# Fitting an antibody to 3-hydroxyanthranilate 3,4-dioxygenase

This site on 3-hydroxyanthranilate 3,4-dioxygenase poses a problem of mixed chemistry. A helix rich in arginine and glutamate lies beside strands and loops where greasy side chains mingle with amides and acids. An antibody Fv has to cover the nonpolar surface while finding partners for the polar groups it takes away from water.

The target sequence is: MERPVRVRTWVEENRDSFLPPVCNKLLHKEQLKVMFIGGPNIRKDYHIEEGEEVFYQLQGDMVLQVLERGKHRDVAIQQGEIFLLPAGIPHSPQRFANTVGLVIERRRLKTELDGLRYYVGNTTDVLFEKWFYCEDLGTQLAPIIQEAERGHVAVAAGGLLCGDHGGTAPEPDPR

The starting Fv is: VH: EVQLQQSGAELVKAGASVKLSCPASGLSVNSDYIHWVKQRPEQGLEWIGRIVMGFSLTKFDPKFQGKATITADTSSNTAYLQLSSLTSEDTAVYYCAREGLFGLDYWGQGTTLTVSS VL: DIQMTQSSSSFSVSLGDRVTITCKATEDIDGFLAWYQQKPGSAPRLLISGATKLETGVPSRFSGSGSGKDYTLSITSLQTEDVATYYCQQSLSSVWTFGGGTKLEIK

Here is the predicted structure of the unmutated complex.
């Protein structure tokens, strides 16, 4: 059983891990993945998973963009706030420079798939999506994003590979 | 690296408005928070507010609501502070600053605003 | 909103002194505290972030401590270049606030 961690001290000791190109650091990684994430990371890709996710902002705010009941919605999560994202909701985290958030999610069941999706502009029409068994999101997203870039999605000038999804998403074709 | 090059001194008549600029390099106004801080002559620092462009995350000290408007322009990578209905109380140096981890780690040189009657 | 109080507006100091500047918050701010140094005619400079973290390029004679509502900035051997005004600032709430400042003056 590991000792309790003073989060602010741990974040300060690891502050390089919350800046580009790394942007995140796992505190726990077995059945529950407990991860601290920095920025900046502004993205267009949406992630869908069958488990719930917990978001908490230690320093600064974030915006979690979701598609809920066929409508795009921005969920602002301010410093000191916690938010539970229900299963199955497509979401796209927007993270800013010199912020630090906490994300908790669980290891996938063998029957569960994750989705990576792009929409056409600000519409709800799907431009690209791919479903995969997620063992390590950070390493698995980059090839999928590259596939979307080659076939369907115009490459946007982006930030560094960073954050919840491990990469800079290309901007989708507005048509 | 990070640079915040604030506009030059302004002399403006009471009752008018002014828009102070903070062009930035080494950061993006679309992903970095930019703060504005007021300092009256021989007085302390007053936080006005902050912005990151593209999202509804602008925040103000309530005492500046209706007085100050903070905006940004991604094409010029510039943050702005607009002050309306100027009075002698608005005579001050106005700083822009970048938010680092747990503090404001880069500051502009400040813009001196003088409000004349 | 969280108010920050620096009880002394000025100190008379001598070179080589150990100087301690205090800062009190109206609410527990859990180490969301920064210290700034400002010299006349210049912008403030961040010295300490997160209550205790010395920023790059800041001399090791500076240190920060405290928790909860009560925080201190210490200078262990005052140098001439340390004569300035020092501000604390909390970043826990959505409205950031500065202390009133503490000016160091040579005796």
């Amino acid at each position: 059983m590991e000792r309790p961690v003073r989060v602010r001290t741990w974040v300060e000791e690891n502050r390089d891990s919350f800046l580009p190109p790394v942007c995140n650091k796992l505190l726990h990684k077995e059945q529950l993945k407990v991860m601290f994430i920095g920025g900046p990371n502004i993205r267009k890709d949406y992630h869908i998973e069958e488990g719930e996710e917990v978001f908490y902002q230690l320093q600064g705010d974030m915006v979690l963009q979701v598609l809920e009941r066929g409508k795009h919605r921005d969920v602002a999560i301010q410093q000191g706030e916690i938010f539970l994202l229900p299963a199955g909701i497509p979401h796209s985290p927007q993270r800013f420079a010199n912020t630090v958030g906490l994300v908790i999610e669980r290891r996938r069941l063998k029957t569960e798939l994750d989705g990576l999706r792009y929409y056409v502009g600000n519409t709800t029409d799907v431009l690209f999506e791919k479903w995969f068994y997620c063992e390590d999101l950070g390493t698995q997203l980059a090839p999928i994003i590259q596939e979307a870039e080659r076939g369907h999605v115009a490459v946007a000038a982006g930030g560094l590979l960073c954050g919840d999804h491990g990469g800079t998403a290309p901007e989708p074709d507005p048509r | 690296e990070v640079q915040l090059q604030q506009s030059g001194a302004e002399l403006v008549k009471a009752g008018a408005s002014v828009k102070l600029s903070c062009p930035a390099s080494g950061l993006s106004v679309n992903s970095d928070y930019i703060h504005w801080v007021k300092q009256r002559p021989e007085q302390g620092l007053e936080w006005i507010g902050r912005i990151v462009m593209g999202f509804s995350l602008t925040k103000f000290d309530p005492k500046f609501q209706g007085k100050a408007t903070i905006t940004a322009d991604t094409s010029s990578n510039t943050a702005y502070l607009q002050l309306s209905s100027l009075t002698s109380e608005d005579t001050a140096v106005y700083y822009c600053a970048r938010e680092g981890l747990f503090g404001l780690d880069y500051w502009g040189q400040g813009t001196t605003l003088t409000v004349s009657s | 909103d969280i108010q920050m109080t620096q009880s002394s507006s000025s100190f008379s100091v001598s070179l080589g002194d150990r100087v301690t500047i205090t800062c009190k918050a109206t609410e527990d701010i859990d180490g969301f505290l920064a210290w700034y140094q400002q010299k006349p005619g210049s912008a403030p400079r961040l010295l300490i972030s997160g209550a205790t973290k010395l920023e790059t390029g800041v001399p090791s004679r500076f240190s920060g401590s405290g928790s909860g509502k009560d925080y201190t900035l210490s200078i262990t051997s005052l140098q001439t270049e340390d004569v300035a005004t020092y501000y604390c600032q909390q970043s826990l709430s959505s409205v950031w606030t500065f202390g009133g400042g503490t000016k160091l003056e040579i005796k």

All structures and outcomes here are computed predictions, untested by experiment. Binder residues carry a VH or VL prefix, and unprefixed residues belong to the target. Numbering runs sequentially along each chain rather than by an antibody scheme. Each mutant is made from, and compared with, the best design so far, called the template.

## 1. VH L101T

Would replacing the template with the VH L101T mutant improve predicted binding? No, it is a large setback. VH Leu101, in CDR-H3, rests against the target's Arg15 and Asn98. With threonine there, the Fv has no reliable placement on the target. The shorter, more polar side chain probably covers too little of this surface.

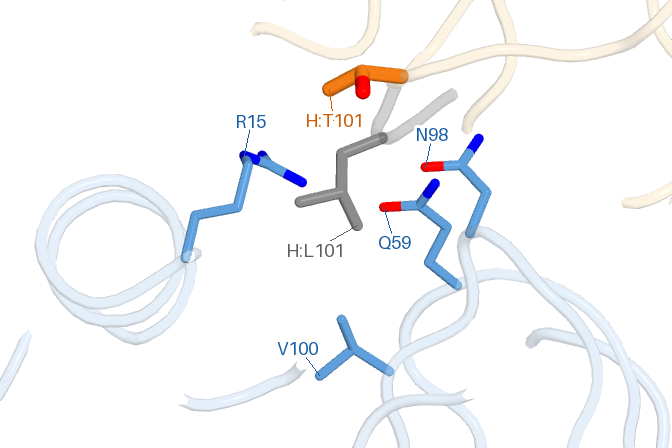
VH L101T is shown with the old side chain in gray, the new one in orange, and target residues Arg15, Gln59, Asn98 and Val100 in blue. Each close-up shows one of several predicted models, with close polar atoms joined by dashes; the text counts only contacts that most of the models share.

## 2. VH F55W and VH G100N

Does the mutant with VH F55W and VH G100N lose predicted affinity? Yes, a great deal. In the template, VH Phe55 of CDR-H2 lies across Val63, Gln94 and Phe96, while the backbone of VH Gly100 in CDR-H3 hydrogen-bonds to Gln59. The mutant's binding geometry is uncertain. Both swaps add bulk, so crowding is plausible, but neither can be singled out.

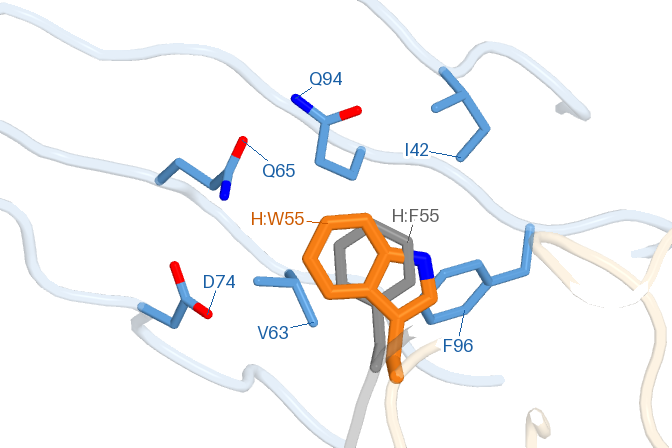
VH F55W is shown near target residues Val63, Gln94 and Phe96.

## 3. VH D32I

Say we engineer VH D32I into the binder: gain, loss or no real change in modelled binding? A large loss. VH Asp32 in CDR-H1 touches Ala97, and the isoleucine mutant finds no convincing way to dock. That modest contact hardly explains the result; the aspartate may also help shape its own loop.

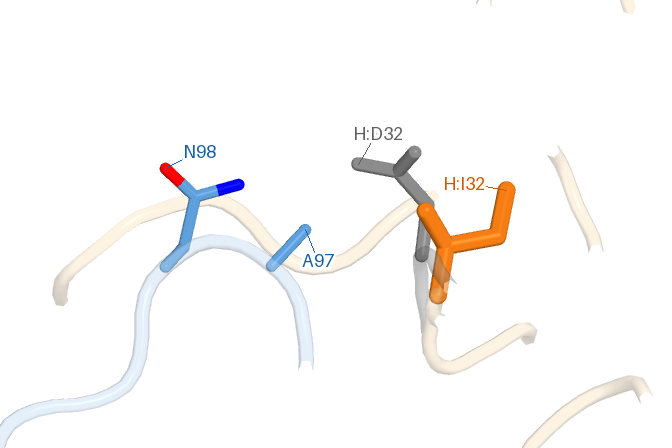
VH D32I is shown beside target residues Ala97 and Asn98.

## 4. VH F55N and VL S49G

Would adopting VH F55N with VL S49G improve predicted binding? No, this is a severe setback, and the complex cannot be placed with confidence. Asparagine removes the VH ring that covers Val63, Gln94 and Phe96. Glycine removes a VL framework side chain that only grazes Arg15. Losing the ring seems the greater chemical change, but the swaps are not tested apart.

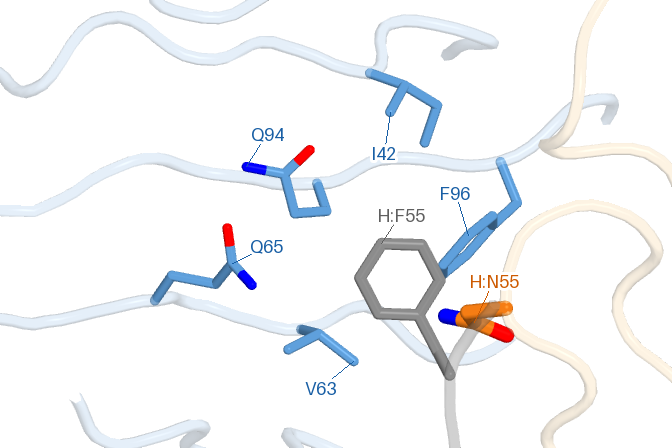
VH F55N, laid onto the template's pose, is shown near target residues Val63, Gln94 and Phe96.

## 5. VH L57V

Does the VH L57V mutant lose computed affinity? Yes, heavily. VH Leu57 in CDR-H2 reaches Asp61, Val63 and Phe96, whereas the mutant gives no trustworthy arrangement. Valine is also hydrophobic but is a carbon shorter, which suggests that reach matters in this template.

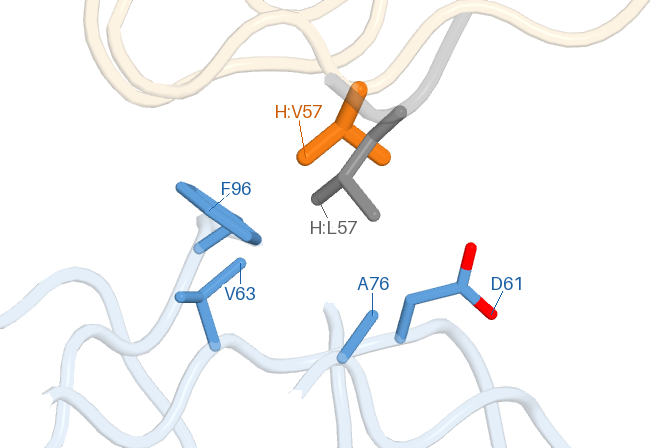
VH L57V is shown with target residues Asp61, Val63 and Phe96.

## 6. VH L101F

Say we introduce VH L101F: does predicted binding rise, fall or hold? It rises greatly. Phenylalanine keeps leucine's contacts with Arg15 and Asn98 and extends to Phe18, Leu19 and Val100. Elsewhere, VL Ser49 gains a hydrogen bond to Arg15.

The larger ring appears to fill a hydrophobic patch between helix and strand that leucine only approaches, which also fits the poor showing of threonine. This mutant becomes the template.

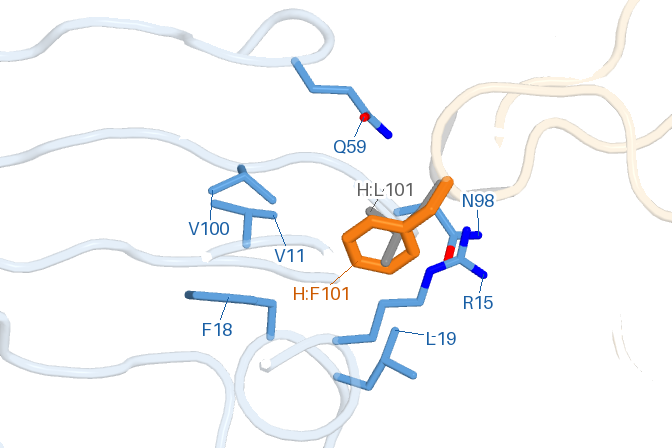
VH L101F is shown among target residues Arg15, Phe18, Leu19, Asn98 and Val100.

## 7. VH S31T

Would moving to the VH S31T mutant improve predicted binding? Yes, it is an improvement. This CDR-H1 position retains its contact with Pro40 and its backbone-to-backbone hydrogen bond with Ala97, and now also reaches Ile42. Threonine's extra methyl group plausibly fits snugly there.

Further away, VH Phe102 meets Val11, VL Phe32 meets Leu58, and the VH Gly100 backbone regains its bond to Gln59, so the benefit may be spread out. The swap is carried forward.

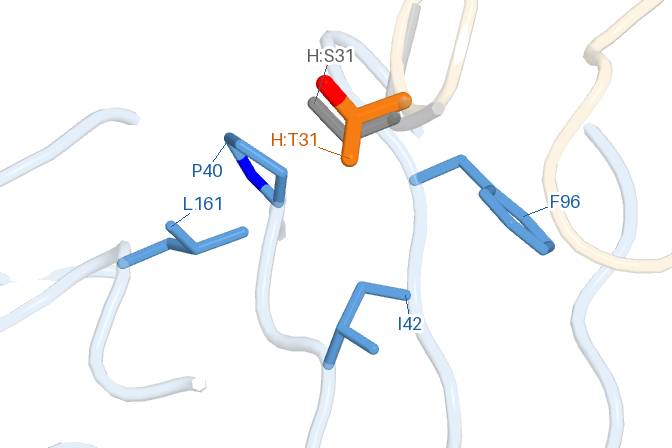
VH S31T is shown beside target residues Pro40, Ile42 and Phe96.

## 8. VH G54A and VH E99Q

Does combining VH G54A with VH E99Q cost predicted affinity? No, it brings a gain. VH Ala54 in CDR-H2 presses against Phe96, which glycine scarcely reaches. VH Gln99 in CDR-H3 keeps glutamate's backbone hydrogen bond to Asn98 while shedding a charge that may be costly to bury. Either swap could be responsible.

The neighbors shift too. VH Tyr33 gains a hydrogen bond to Asp61, VH Leu57 leaves Val63, and VH Lys59 loses its salt bridge to Asp61 and its hydrogen bond to Gln78. Both swaps join the template.

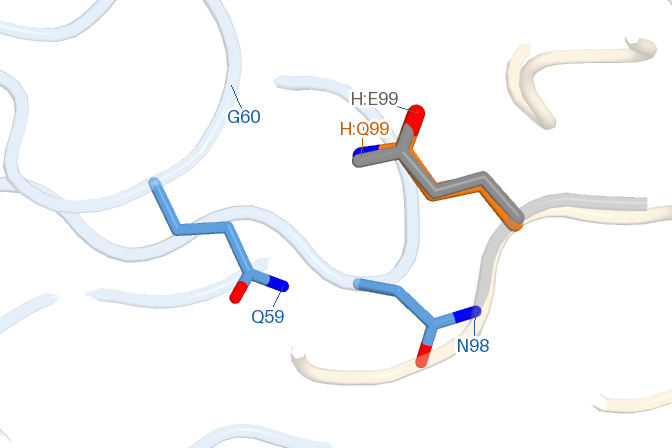
VH E99Q is shown with target residues Gln59, Gly60 and Asn98.

## 9. VH L57V

Say we put VH L57V into the present template: gain, loss or no real change in expected binding? No real change. Leucine here touches Phe96, and valine keeps that contact while adding Asp61. The contrast with mutant 5 may arise because leucine has already left Val63, so shortening it costs little. The template keeps leucine.

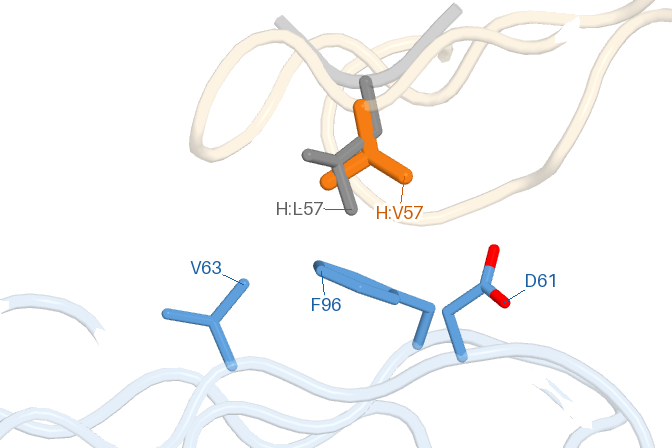
VH L57V is shown near target residues Asp61, Val63 and Phe96.

## 10. VH T31K

Would the VH T31K mutant improve on the template's predicted binding? No, it is a setback. Lysine preserves the contacts with Pro40 and Ile42 and the backbone bond to Ala97, and VH Tyr33 even settles against Asp61. The contacts do not explain the loss. A long, charged side chain may suit this nonpolar spot less well than compact threonine.

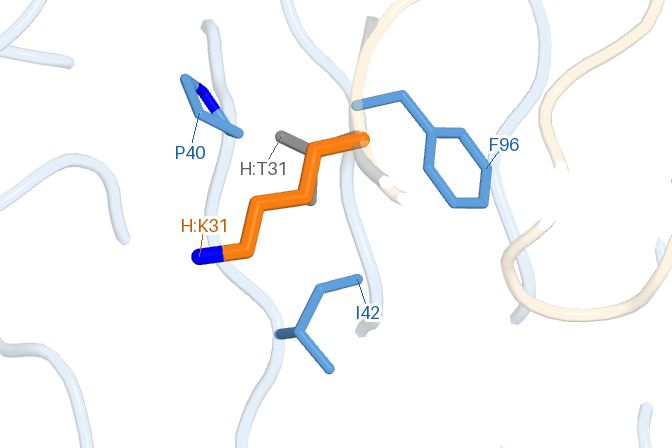
VH T31K is shown beside target residues Pro40, Ile42 and Phe96.

## 11. VH G100Y and VH F101H

Does the mutant with VH G100Y and VH F101H lose modelled affinity? Yes, by a wide margin. VH Tyr100 gives up glycine's backbone bond to Gln59 and merely brushes Asn98. VH His101 hydrogen-bonds to Asn98 but abandons Arg15, Phe18, Leu19 and Val100. Contacts also reshuffle around Phe96, which gains VH Thr31 and loses VH Ala54.

Polar bonds seem a poor trade for the hydrophobic patch, although replacing the glycine could be just as damaging.

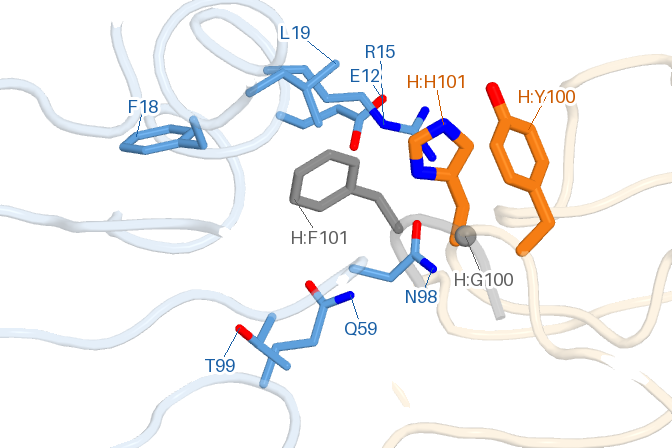
VH G100Y and VH F101H are shown with target residues Arg15, Phe18, Leu19, Gln59 and Asn98.

## 12. VH G100K and VL G31E

Say we pair VH G100K with VL G31E: what happens to predicted binding? It drops sharply. VH Lys100 loses the backbone bond to Gln59 and only skims that residue and Asn98. In CDR-L1, where glycine lightly touches Arg8, VL Glu31 forms a salt bridge with Arg6, yet this does not rescue the pair.

Every mutant replacing VH Gly100 fares badly, hinting that the loop needs glycine's small size or flexibility, though each carries a second swap.

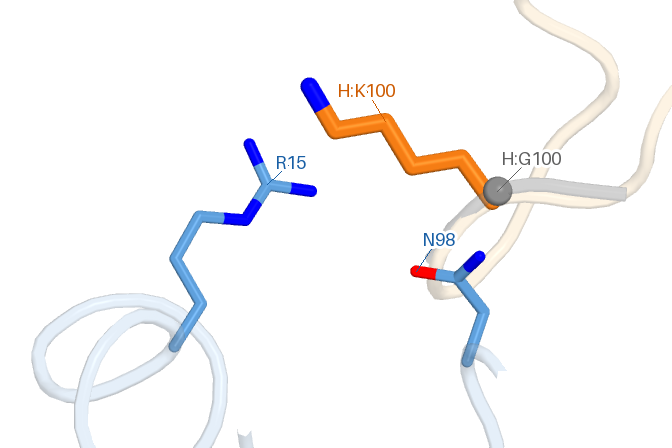
VH G100K is shown near target residues Arg15 and Asn98.

## 13. VH V52Y

Would switching to VH V52Y improve computed binding? No, it is a major setback. Tyrosine touches Phe96 from CDR-H2 as valine does, but VH Ala54 loses Phe96, VH Thr31 loses Ile42 and VH Asp32 loses Ala97. A new contact between VH Phe101 and Val11 does not compensate. The bulky ring probably props its neighbors away from the target.

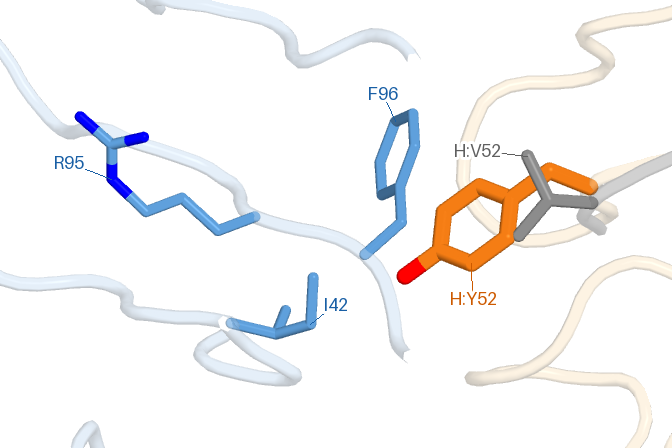
VH V52Y is shown with target residues Ile42, Arg95 and Phe96.

## 14. VH F101I and VH F102K

Does the mutant with VH F101I and VH F102K lose predicted affinity? Yes, the loss is large. VH Ile101 retains Arg15 and Asn98 and bonds to Gln59 through its backbone, but falls short of Phe18, Leu19 and Val100. VH Lys102 trades phenylalanine's contacts with Arg8, Val11, Glu12 and Gln59 for a salt bridge to Glu12, with the like-charged Arg15 close by.

VH Gly100 also loses its bond to Gln59. Reduced nonpolar coverage by CDR-H3 is a likely cause, with each swap's share unknown.

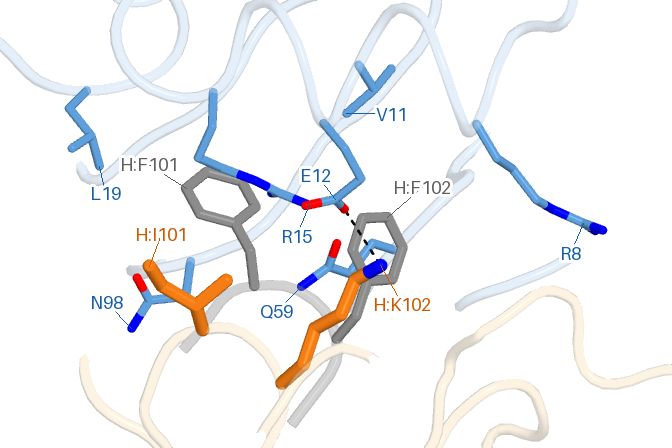
VH F101I and VH F102K are shown among target residues Val11, Glu12, Arg15, Gln59 and Asn98.

## 15. VH V52W and VL F32Q

Say we build in VH V52W and VL F32Q: is predicted binding stronger, weaker or unchanged? Far weaker. In the template, VH Val52 sits against Phe96, and VL Phe32 in CDR-L1 leans on Arg8 and Leu58. The mutant has no dependable bound structure. Tryptophan may crowd the site, as tyrosine seems to, but removing the VL ring could also contribute.

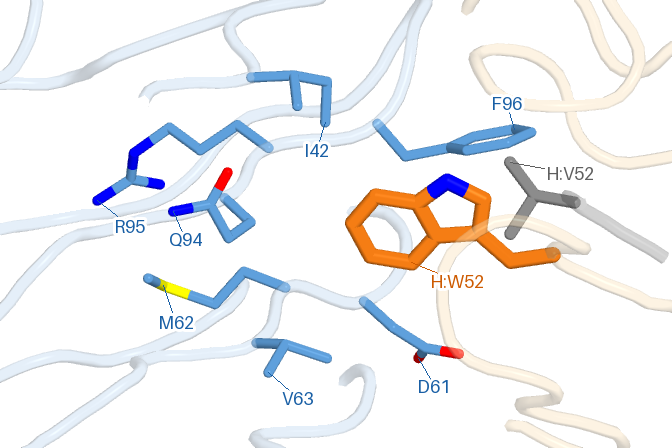
VH V52W is shown near target residues Ile42, Val63, Gln94 and Phe96.

## 16. VH G103R and VL G31P

Would taking on VH G103R and VL G31P improve predicted binding? Yes, it is an improvement. VL Pro31 nestles against Arg8 and Glu12, where glycine only grazes Arg8, and its ring may stiffen CDR-L1. In CDR-H3, VH Gly103 has no lasting target contact, and arginine there lands near Arg15, a pairing expected to repel.

Elsewhere, VH Tyr33 meets Gly60, VH Leu57 returns to Val63, and VH Gln99 bonds to the backbone of Asn98. Meanwhile VH Asp32 loses Ala97, VH Gly100 loses its bond to Gln59, and VH Phe101 loses Leu19. Proline is easier to rationalize, but the credit belongs to the pair, and both swaps are kept.

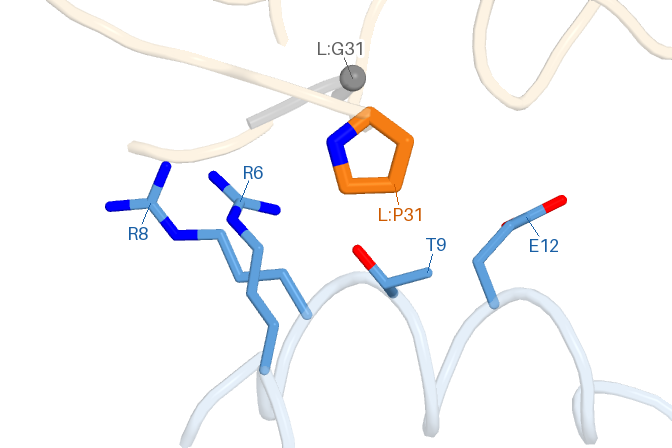
VL G31P is shown beside target residues Arg6, Arg8, Thr9 and Glu12, with the old binder laid onto the new pose.

## What this target wants

Mutant 16 is the best design overall, with a confidently modelled interface and far better predicted binding than the starting Fv. It carries VH S31T, G54A, E99Q, L101F and G103R, together with VL G31P.

Its sequence is: VH: EVQLQQSGAELVKAGASVKLSCPASGLSVNTDYIHWVKQRPEQGLEWIGRIVMAFSLTKFDPKFQGKATITADTSSNTAYLQLSSLTSEDTAVYYCARQGFFRLDYWGQGTTLTVSS VL: DIQMTQSSSSFSVSLGDRVTITCKATEDIDPFLAWYQQKPGSAPRLLISGATKLETGVPSRFSGSGSGKDYTLSITSLQTEDVATYYCQQSLSSVWTFGGGTKLEIK

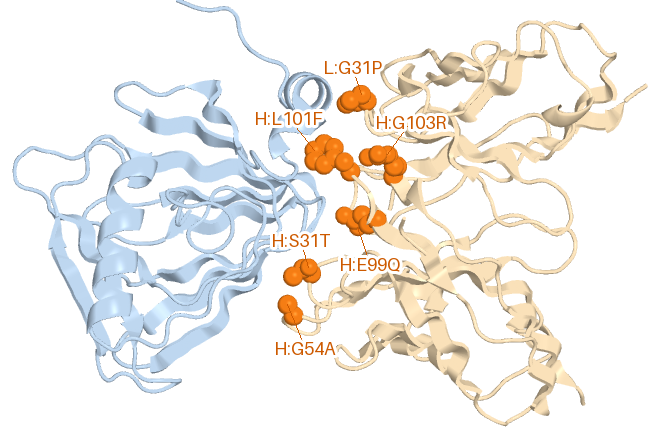
The whole final complex is shown with the target in pale blue, the binder in pale orange, and side chains that differ from the start as orange spheres.

The predictions favor an aromatic CDR-H3 tip. The clearest case is VH Phe101, which covers Val11, Arg15, Phe18, Asn98 and Val100, while VH Phe102 lies beside it on Leu58, Gln59 and Val100. Glycine appears safest at VH position 100.

Around Phe96, they favor closely fitted nonpolar side chains: small VH Val52 and VH Ala54, aromatic VH Phe55, and VH Leu57, where valine is tolerated in only one of the two templates tried. Compact VH Thr31 suits Pro40 and Ile42, and VL Pro31 and VL Phe32 cover the helix at Arg8. Polar partners complete the modelled interface, including VH Arg50 and VH Tyr33 for Asp61, VH Gln99 for Asn98, and VL Asp28 for Arg6 and Arg8.

The predictions disfavor small or polar replacements for the CDR-H3 rings, bulky aromatics at VH position 52, lysine at VH position 31 and isoleucine at VH position 32. They also suggest that a new salt bridge or hydrogen bond is poor compensation when close nonpolar fit is lost.